Changing a small binder against DNA polymerase III subunit chi

The binder covered a patch of DNA polymerase III subunit chi, from Gammaproteobacteria, made mainly of a helix and the loops that follow it. Tryptophan, phenylalanine and proline side chains lay there among several acidic residues.

Target sequence: MNAIFWILSDQQQAPAHAKAANVTAHIHYACVLAADLYRQNKKLLIGVENQDQAHIVDDWLWQFEADRFIPHNLPGEGPHYGSPVEINWEPSQQRRGCFVNMCQTLPDYVGKLKGVNEWHDFVPNDDVGKAAARERYKLLKQAGFNLTTNQIPDSIV

Starting binder, 72 residues: SNLSPEEKAELKLHMVQVFFHNYYKAKRKGLNPDDIAPELKKVLEEFEEDKITFEEALKKVREIVERHKAAQ

All structures and outcomes here were computed, not measured, with each effect resting on how a structure prediction model rated the interface.

The binder's first helix ran across the target's Trp62 and Phe69 toward its Asp58, Asp59 and Glu77. The third helix met the target's Trp62 and the loop just after it. In each round, a script changed the working design, meaning the best binder so far.

Round 1 put aspartate in place of Leu58, a third-helix residue that rested against the target's Trp62, Asp67, Arg68 and Phe69. The variant was predicted to bind more weakly and was set aside. The model could not place it reliably. A negative charge probably suited neither the aromatic rings nor the target's nearby Asp67.

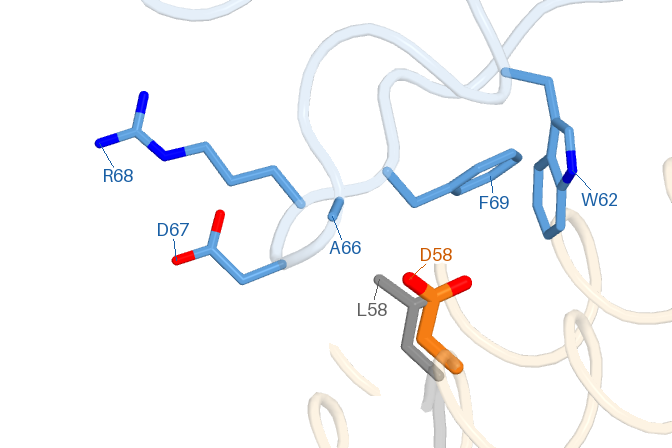
Aspartate (orange) in place of Leu58 (gray), overlaid on the earlier pose, with target Trp62, Asp67, Arg68 and Phe69 in blue. Throughout, dashed lines are the polar contacts of just the one model drawn; only those that persist from model to model count as bonds in the text.

Round 2 tried phenylalanine in place of His14, which reached from the first helix to the target's Tyr38 and Pro71 and hydrogen-bonded to the tyrosine. This was a predicted loss, and histidine stayed. With no dependable pose, the cause was uncertain, though the larger rigid ring may have fitted poorly.

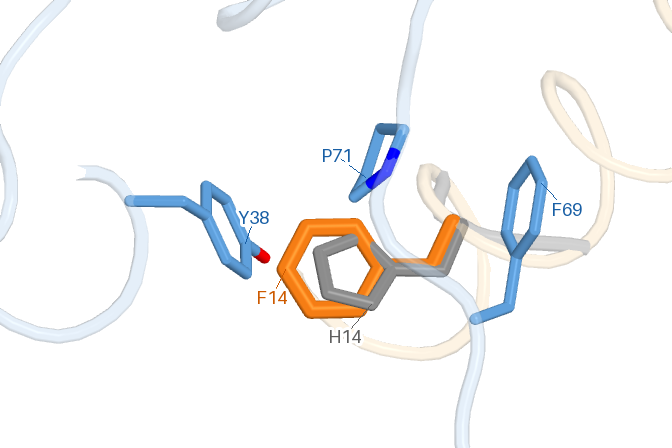
Phenylalanine in place of His14, with target Tyr38, Phe69 and Pro71.

Round 3 made two changes in the first helix: leucine in place of His21, which touched the target's Trp62 and His72, and tyrosine in place of Lys29, which formed a salt bridge with the target's Asp59. The pair was predicted to bind more tightly, and both entered the working design. Leu21 kept the same neighbours, while Tyr29 hydrogen-bonded to that aspartate. The binder's Lys25 gained contacts with the target's Asp58 and Trp62, and its Arg28 with the target's Asp59, although its Gln17 left the target's Pro71. Nonpolar packing and extra charge pairing could both have helped, but neither change could be credited alone.

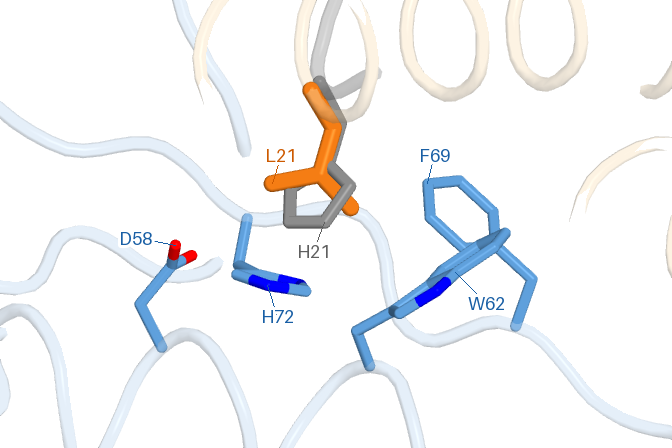
Leucine in place of His21, with target Asp58, Trp62, Phe69 and His72.

Round 4 put arginine in place of Tyr24, a first-helix residue lying against the target's Glu77. The predicted loss was large, so tyrosine remained. Arginine beside glutamate might have made a salt bridge, but no trustworthy pose emerged. The flat ring perhaps supplied packing that a flexible charged chain could not.

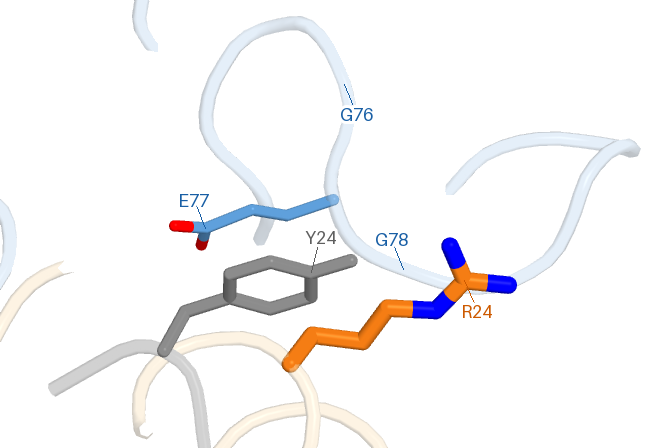
Arginine in place of Tyr24, with target Gly76, Glu77 and Gly78.

Round 5 combined proline in place of Leu13, which grazed the target's Tyr81, with isoleucine in place of Leu21, which touched the target's Trp62 and His72. By the model, this variant was less likely to bind, and it was dropped. Pro13 had no consistent partner, and Ile21 exchanged the target's Trp62 for Phe69. The binder's Phe20 left the target's Gly78 and Pro79, while its Gln17 regained the target's Pro71. Proline may have distorted the first helix, or isoleucine's branching may have fitted less well.

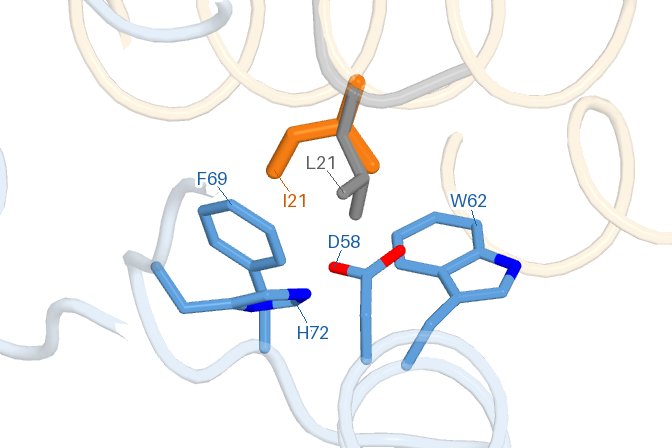
Isoleucine in place of Leu21, with target Asp58, Trp62, Phe69 and His72.

Round 6 tried glutamate in place of Arg28, which lay against the target's His55 and formed salt bridges with its Asp58, Asp59 and Glu77. The variant was predicted to bind much more weakly and was discarded. Its placement was uncertain, plausibly because this part of the first helix now presented a negative charge to an acidic cluster.

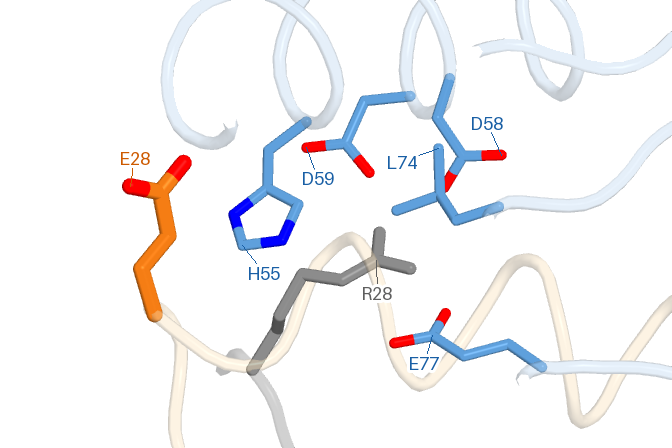
Glutamate in place of Arg28, overlaid on the earlier pose, with target His55, Asp58, Asp59 and Glu77.

Round 7 put serine in place of Phe20, whose ring reached from the first helix to the target's Gly78 and Pro79. Predicted binding was about the same, and the working design stood. Ser20 only brushed that glycine, and the binder's Gln17 lost touch with the proline. The ring apparently contributed little.

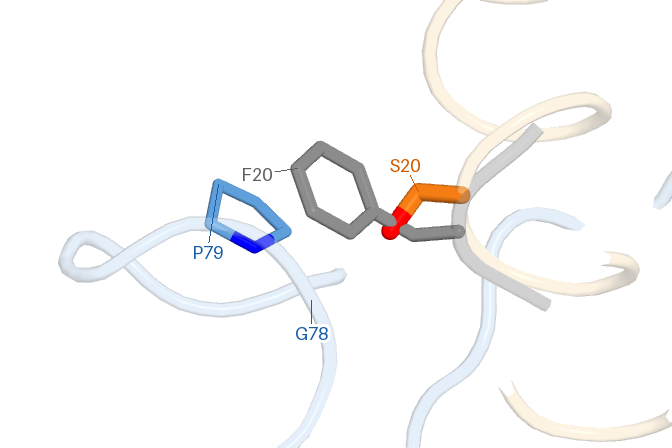
Serine in place of Phe20, with target Gly78 and Pro79.

Round 8 paired alanine in place of Leu13, at the edge of the target's Tyr81, with phenylalanine in place of Tyr24, beside the target's Glu77. The model found the variant about as likely to bind, and neither change was kept. Phe24 preserved the packing, while Ala13 had no lasting contact. The binder's Phe20 lost its loop contacts, its Arg28 lost the bridge to the target's Asp59, and its Glu55 approached the target's similarly charged Asp67. Unless the changes offset each other, the tyrosine hydroxyl seemed dispensable.

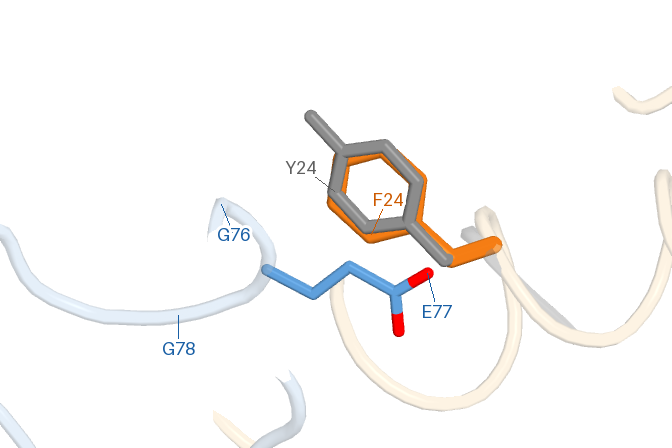
Phenylalanine in place of Tyr24, with target Gly76, Glu77 and Gly78.

Round 9 tried leucine in place of Lys25. This first-helix lysine paired with the target's Asp58 and Asp59, hydrogen-bonded to the former's backbone and lay along the target's Trp62. A large predicted loss followed, and lysine stayed. The model settled on no reliable arrangement. Leucine could offer nonpolar surface to the tryptophan, but presumably could not make up for the missing charge.

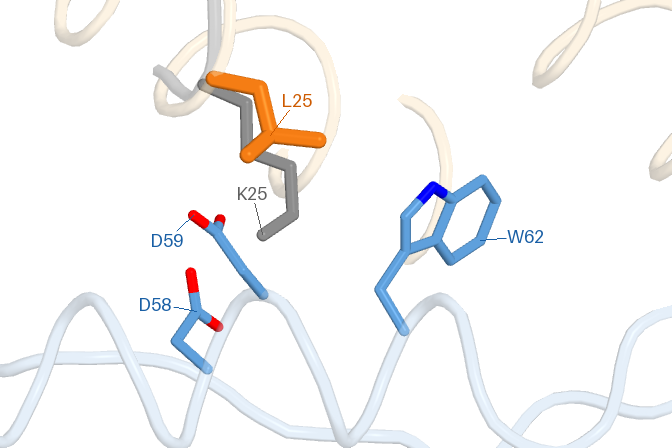
Leucine in place of Lys25, overlaid on the earlier pose, with target Asp58, Asp59 and Trp62.

Round 10 put leucine in place of Asn22, another first-helix neighbour of the target's Trp62. The variant was predicted to bind more weakly and was not retained. There was no dependable pose to explain why. Proximity to an aromatic ring was evidently not enough to make leucine useful.

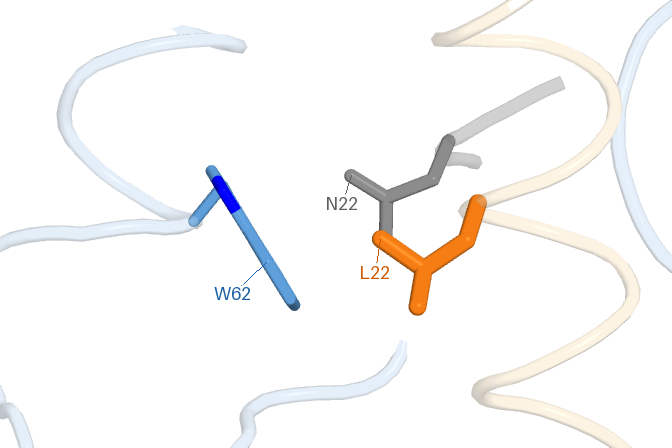
Leucine in place of Asn22, with target Trp62.

Round 11 tried arginine in place of Lys25, which still engaged the target's Asp58, Asp59 and Trp62. This brought a predicted gain and became the working design. Arg25 kept the salt bridges and the packing, and the binder's Leu21 also reached the target's Phe69. Arginine's broad, flat charged group may have served the acids and the ring together better than lysine did.

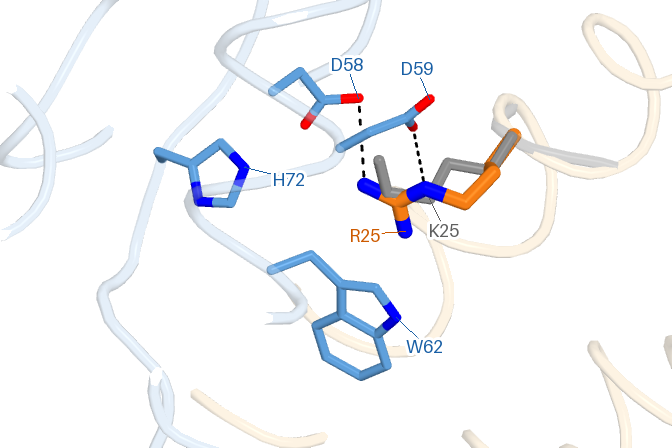
Arginine in place of Lys25, with target Asp58, Asp59, Trp62 and His72.

Round 12 combined phenylalanine in place of Tyr24, which rested on the target's Glu77, with tyrosine in place of Arg28, which hydrogen-bonded to the target's His55 and bridged the acidic cluster. The variant was far less likely to bind, by the model, and was discarded. It could not be positioned with confidence. Since Phe24 had been tolerated in round 8, losing the arginine's charge was the likelier cause.

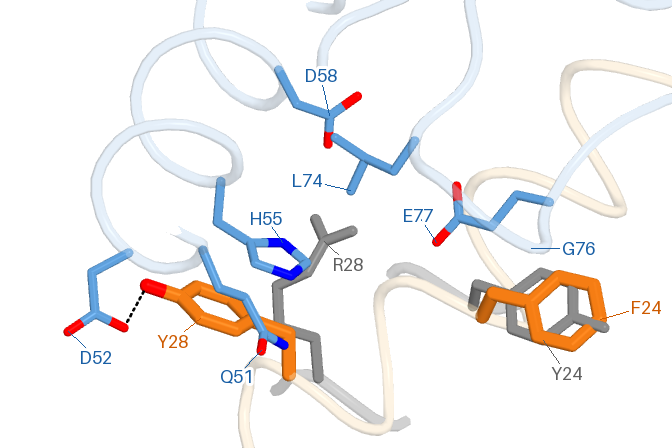
Tyrosine in place of Arg28 and phenylalanine in place of Tyr24, with target His55, Asp58, Leu74 and Glu77.

Round 13 put proline in place of Arg62. From the third helix, this arginine lay against the target's Trp62 and Ala66 and hydrogen-bonded to the target backbone at Trp62, Glu65, Ala66 and Arg68. The predicted loss was large, and arginine remained. No reliable complex emerged. Proline could not donate those hydrogen bonds and probably disturbed the helix as well.

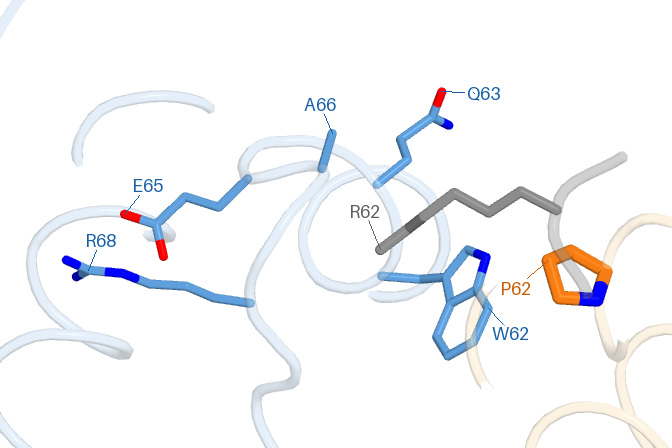
Proline in place of Arg62, with target Trp62, Glu65, Ala66 and Arg68.

Round 14 tried aspartate in place of Tyr29, which by then only skimmed the target's Asp59. Predicted binding weakened, so tyrosine stayed. Asp29 found no stable partner, and the binder's Leu21 lost contact with the target's Phe69. Repulsion between the aspartates was a plausible reason.

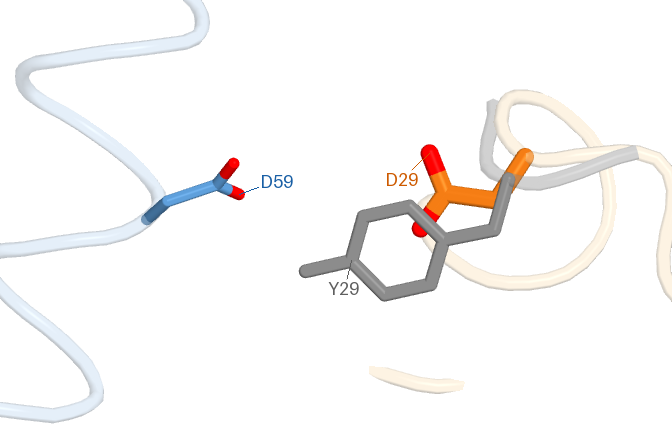
Aspartate in place of Tyr29, with target Asp59.

Round 15 put arginine in place of Phe20, which now made only glancing contact with the target's Glu77. The variant was predicted to bind more tightly and was carried forward. Arg20 lay against the target's Gly78 and hydrogen-bonded to the backbone there and at Glu77, although the binder's Gln17 left the target's Pro79. A long hydrogen-bond donor seemed to use this loop in a way that neither phenylalanine nor short serine could.

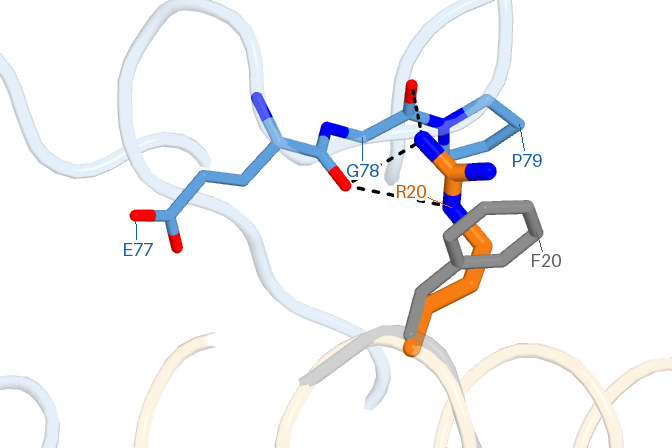
Arginine in place of Phe20, with target Glu77, Gly78 and Pro79.

Round 16 tried leucine in place of His14, which at this stage touched the target's Phe69 and Pro71 without its earlier hydrogen bond. The result was a predicted gain, and leucine joined the working design. Leu14 kept the same partners. The binder's Arg20 added contact with the target's Pro79, while its Arg25 lost its bonds to the target's Asp58. Leucine probably matched this nonpolar spot without the bulk of phenylalanine, though that had been tested in an earlier design.

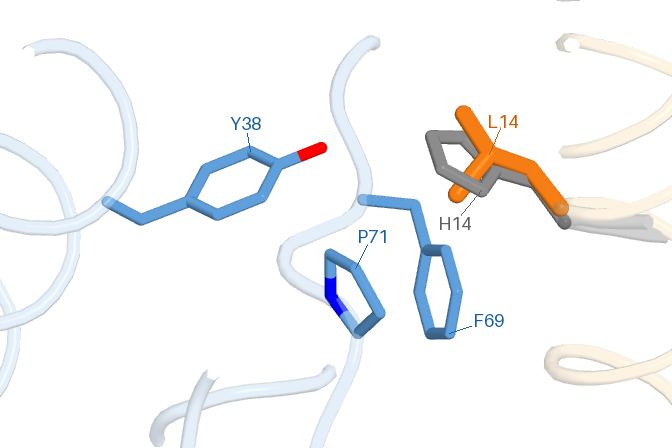
Leucine in place of His14, with target Tyr38, Phe69 and Pro71.

Round 17 put phenylalanine in place of Val61, a third-helix residue touching the target's Trp62. By the model, the variant was less likely to bind, and valine was kept. Phe61 touched the same tryptophan, so the contacts did not explain the loss, although crowding was possible.

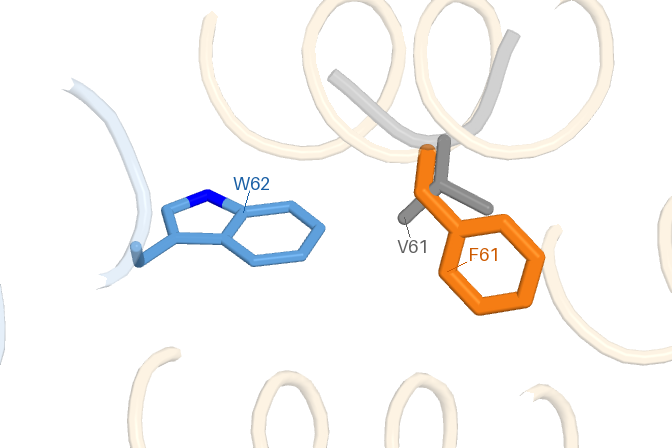
Phenylalanine in place of Val61, with target Trp62.

Round 18 tried lysine in place of Arg20, which lay along the target's Glu77, Gly78 and Pro79 and hydrogen-bonded to the glycine's backbone. This was a predicted loss, and arginine stayed. Lys20 only grazed those residues, suggesting that arginine's shape and hydrogen bonding mattered beyond its charge.

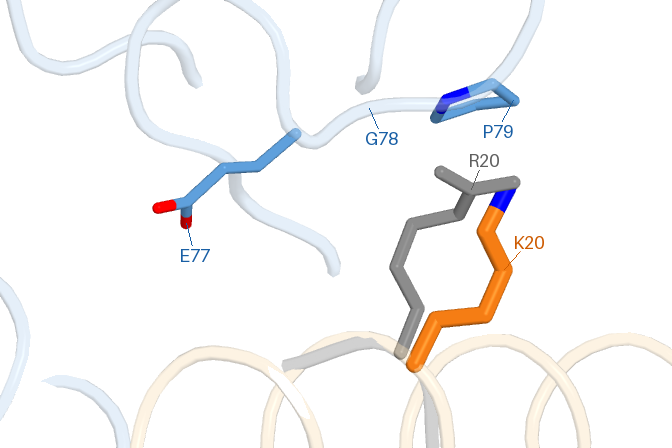
Lysine in place of Arg20, with target Glu77, Gly78 and Pro79.

The best design overall came from round 16 and was predicted to bind far more tightly than the start, with a confidently modelled interface. Its new residues were Leu14, Arg20, Leu21, Arg25 and Tyr29.

Final binder: SNLSPEEKAELKLLMVQVFRLNYYRAKRYGLNPDDIAPELKKVLEEFEEDKITFEEALKKVREIVERHKAAQ

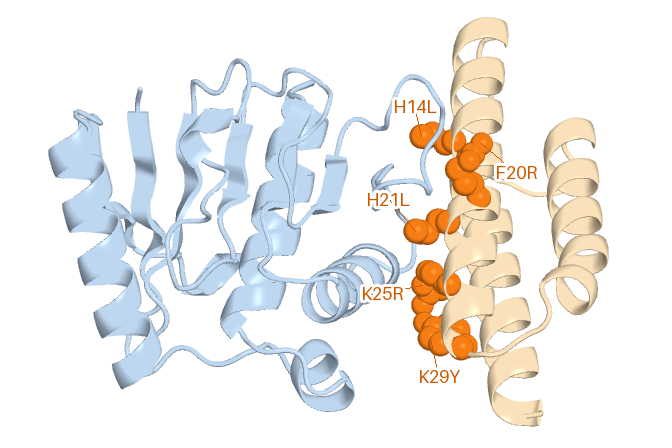
The final complex, with the target pale blue, the binder pale orange and side chains that differ from the start as orange spheres.

The predictions favored moderately sized nonpolar side chains over the target's Trp62, Phe69 and Pro71, supplied by the binder's Leu14, Val18, Leu21, Leu58 and Val61. Of these, Val18 was never varied and Leu21 never changed alone. Around that core, they favored arginine at binder positions 25 and 28, facing the acidic cluster, and at 20 and 62, where it reached the target's backbone. An aromatic ring suited binder position 24, and tyrosine fared better than aspartate at 29.

On the binder, the predictions argued against acids at 28, 29 and 58, loss of positive charge at 25 or 28, phenylalanine at 14 or 61, and proline within the contacting helices. They also disfavored lysine at 20, leucine at 22 and arginine at 24, even though each looked chemically suited to the target residues beside it.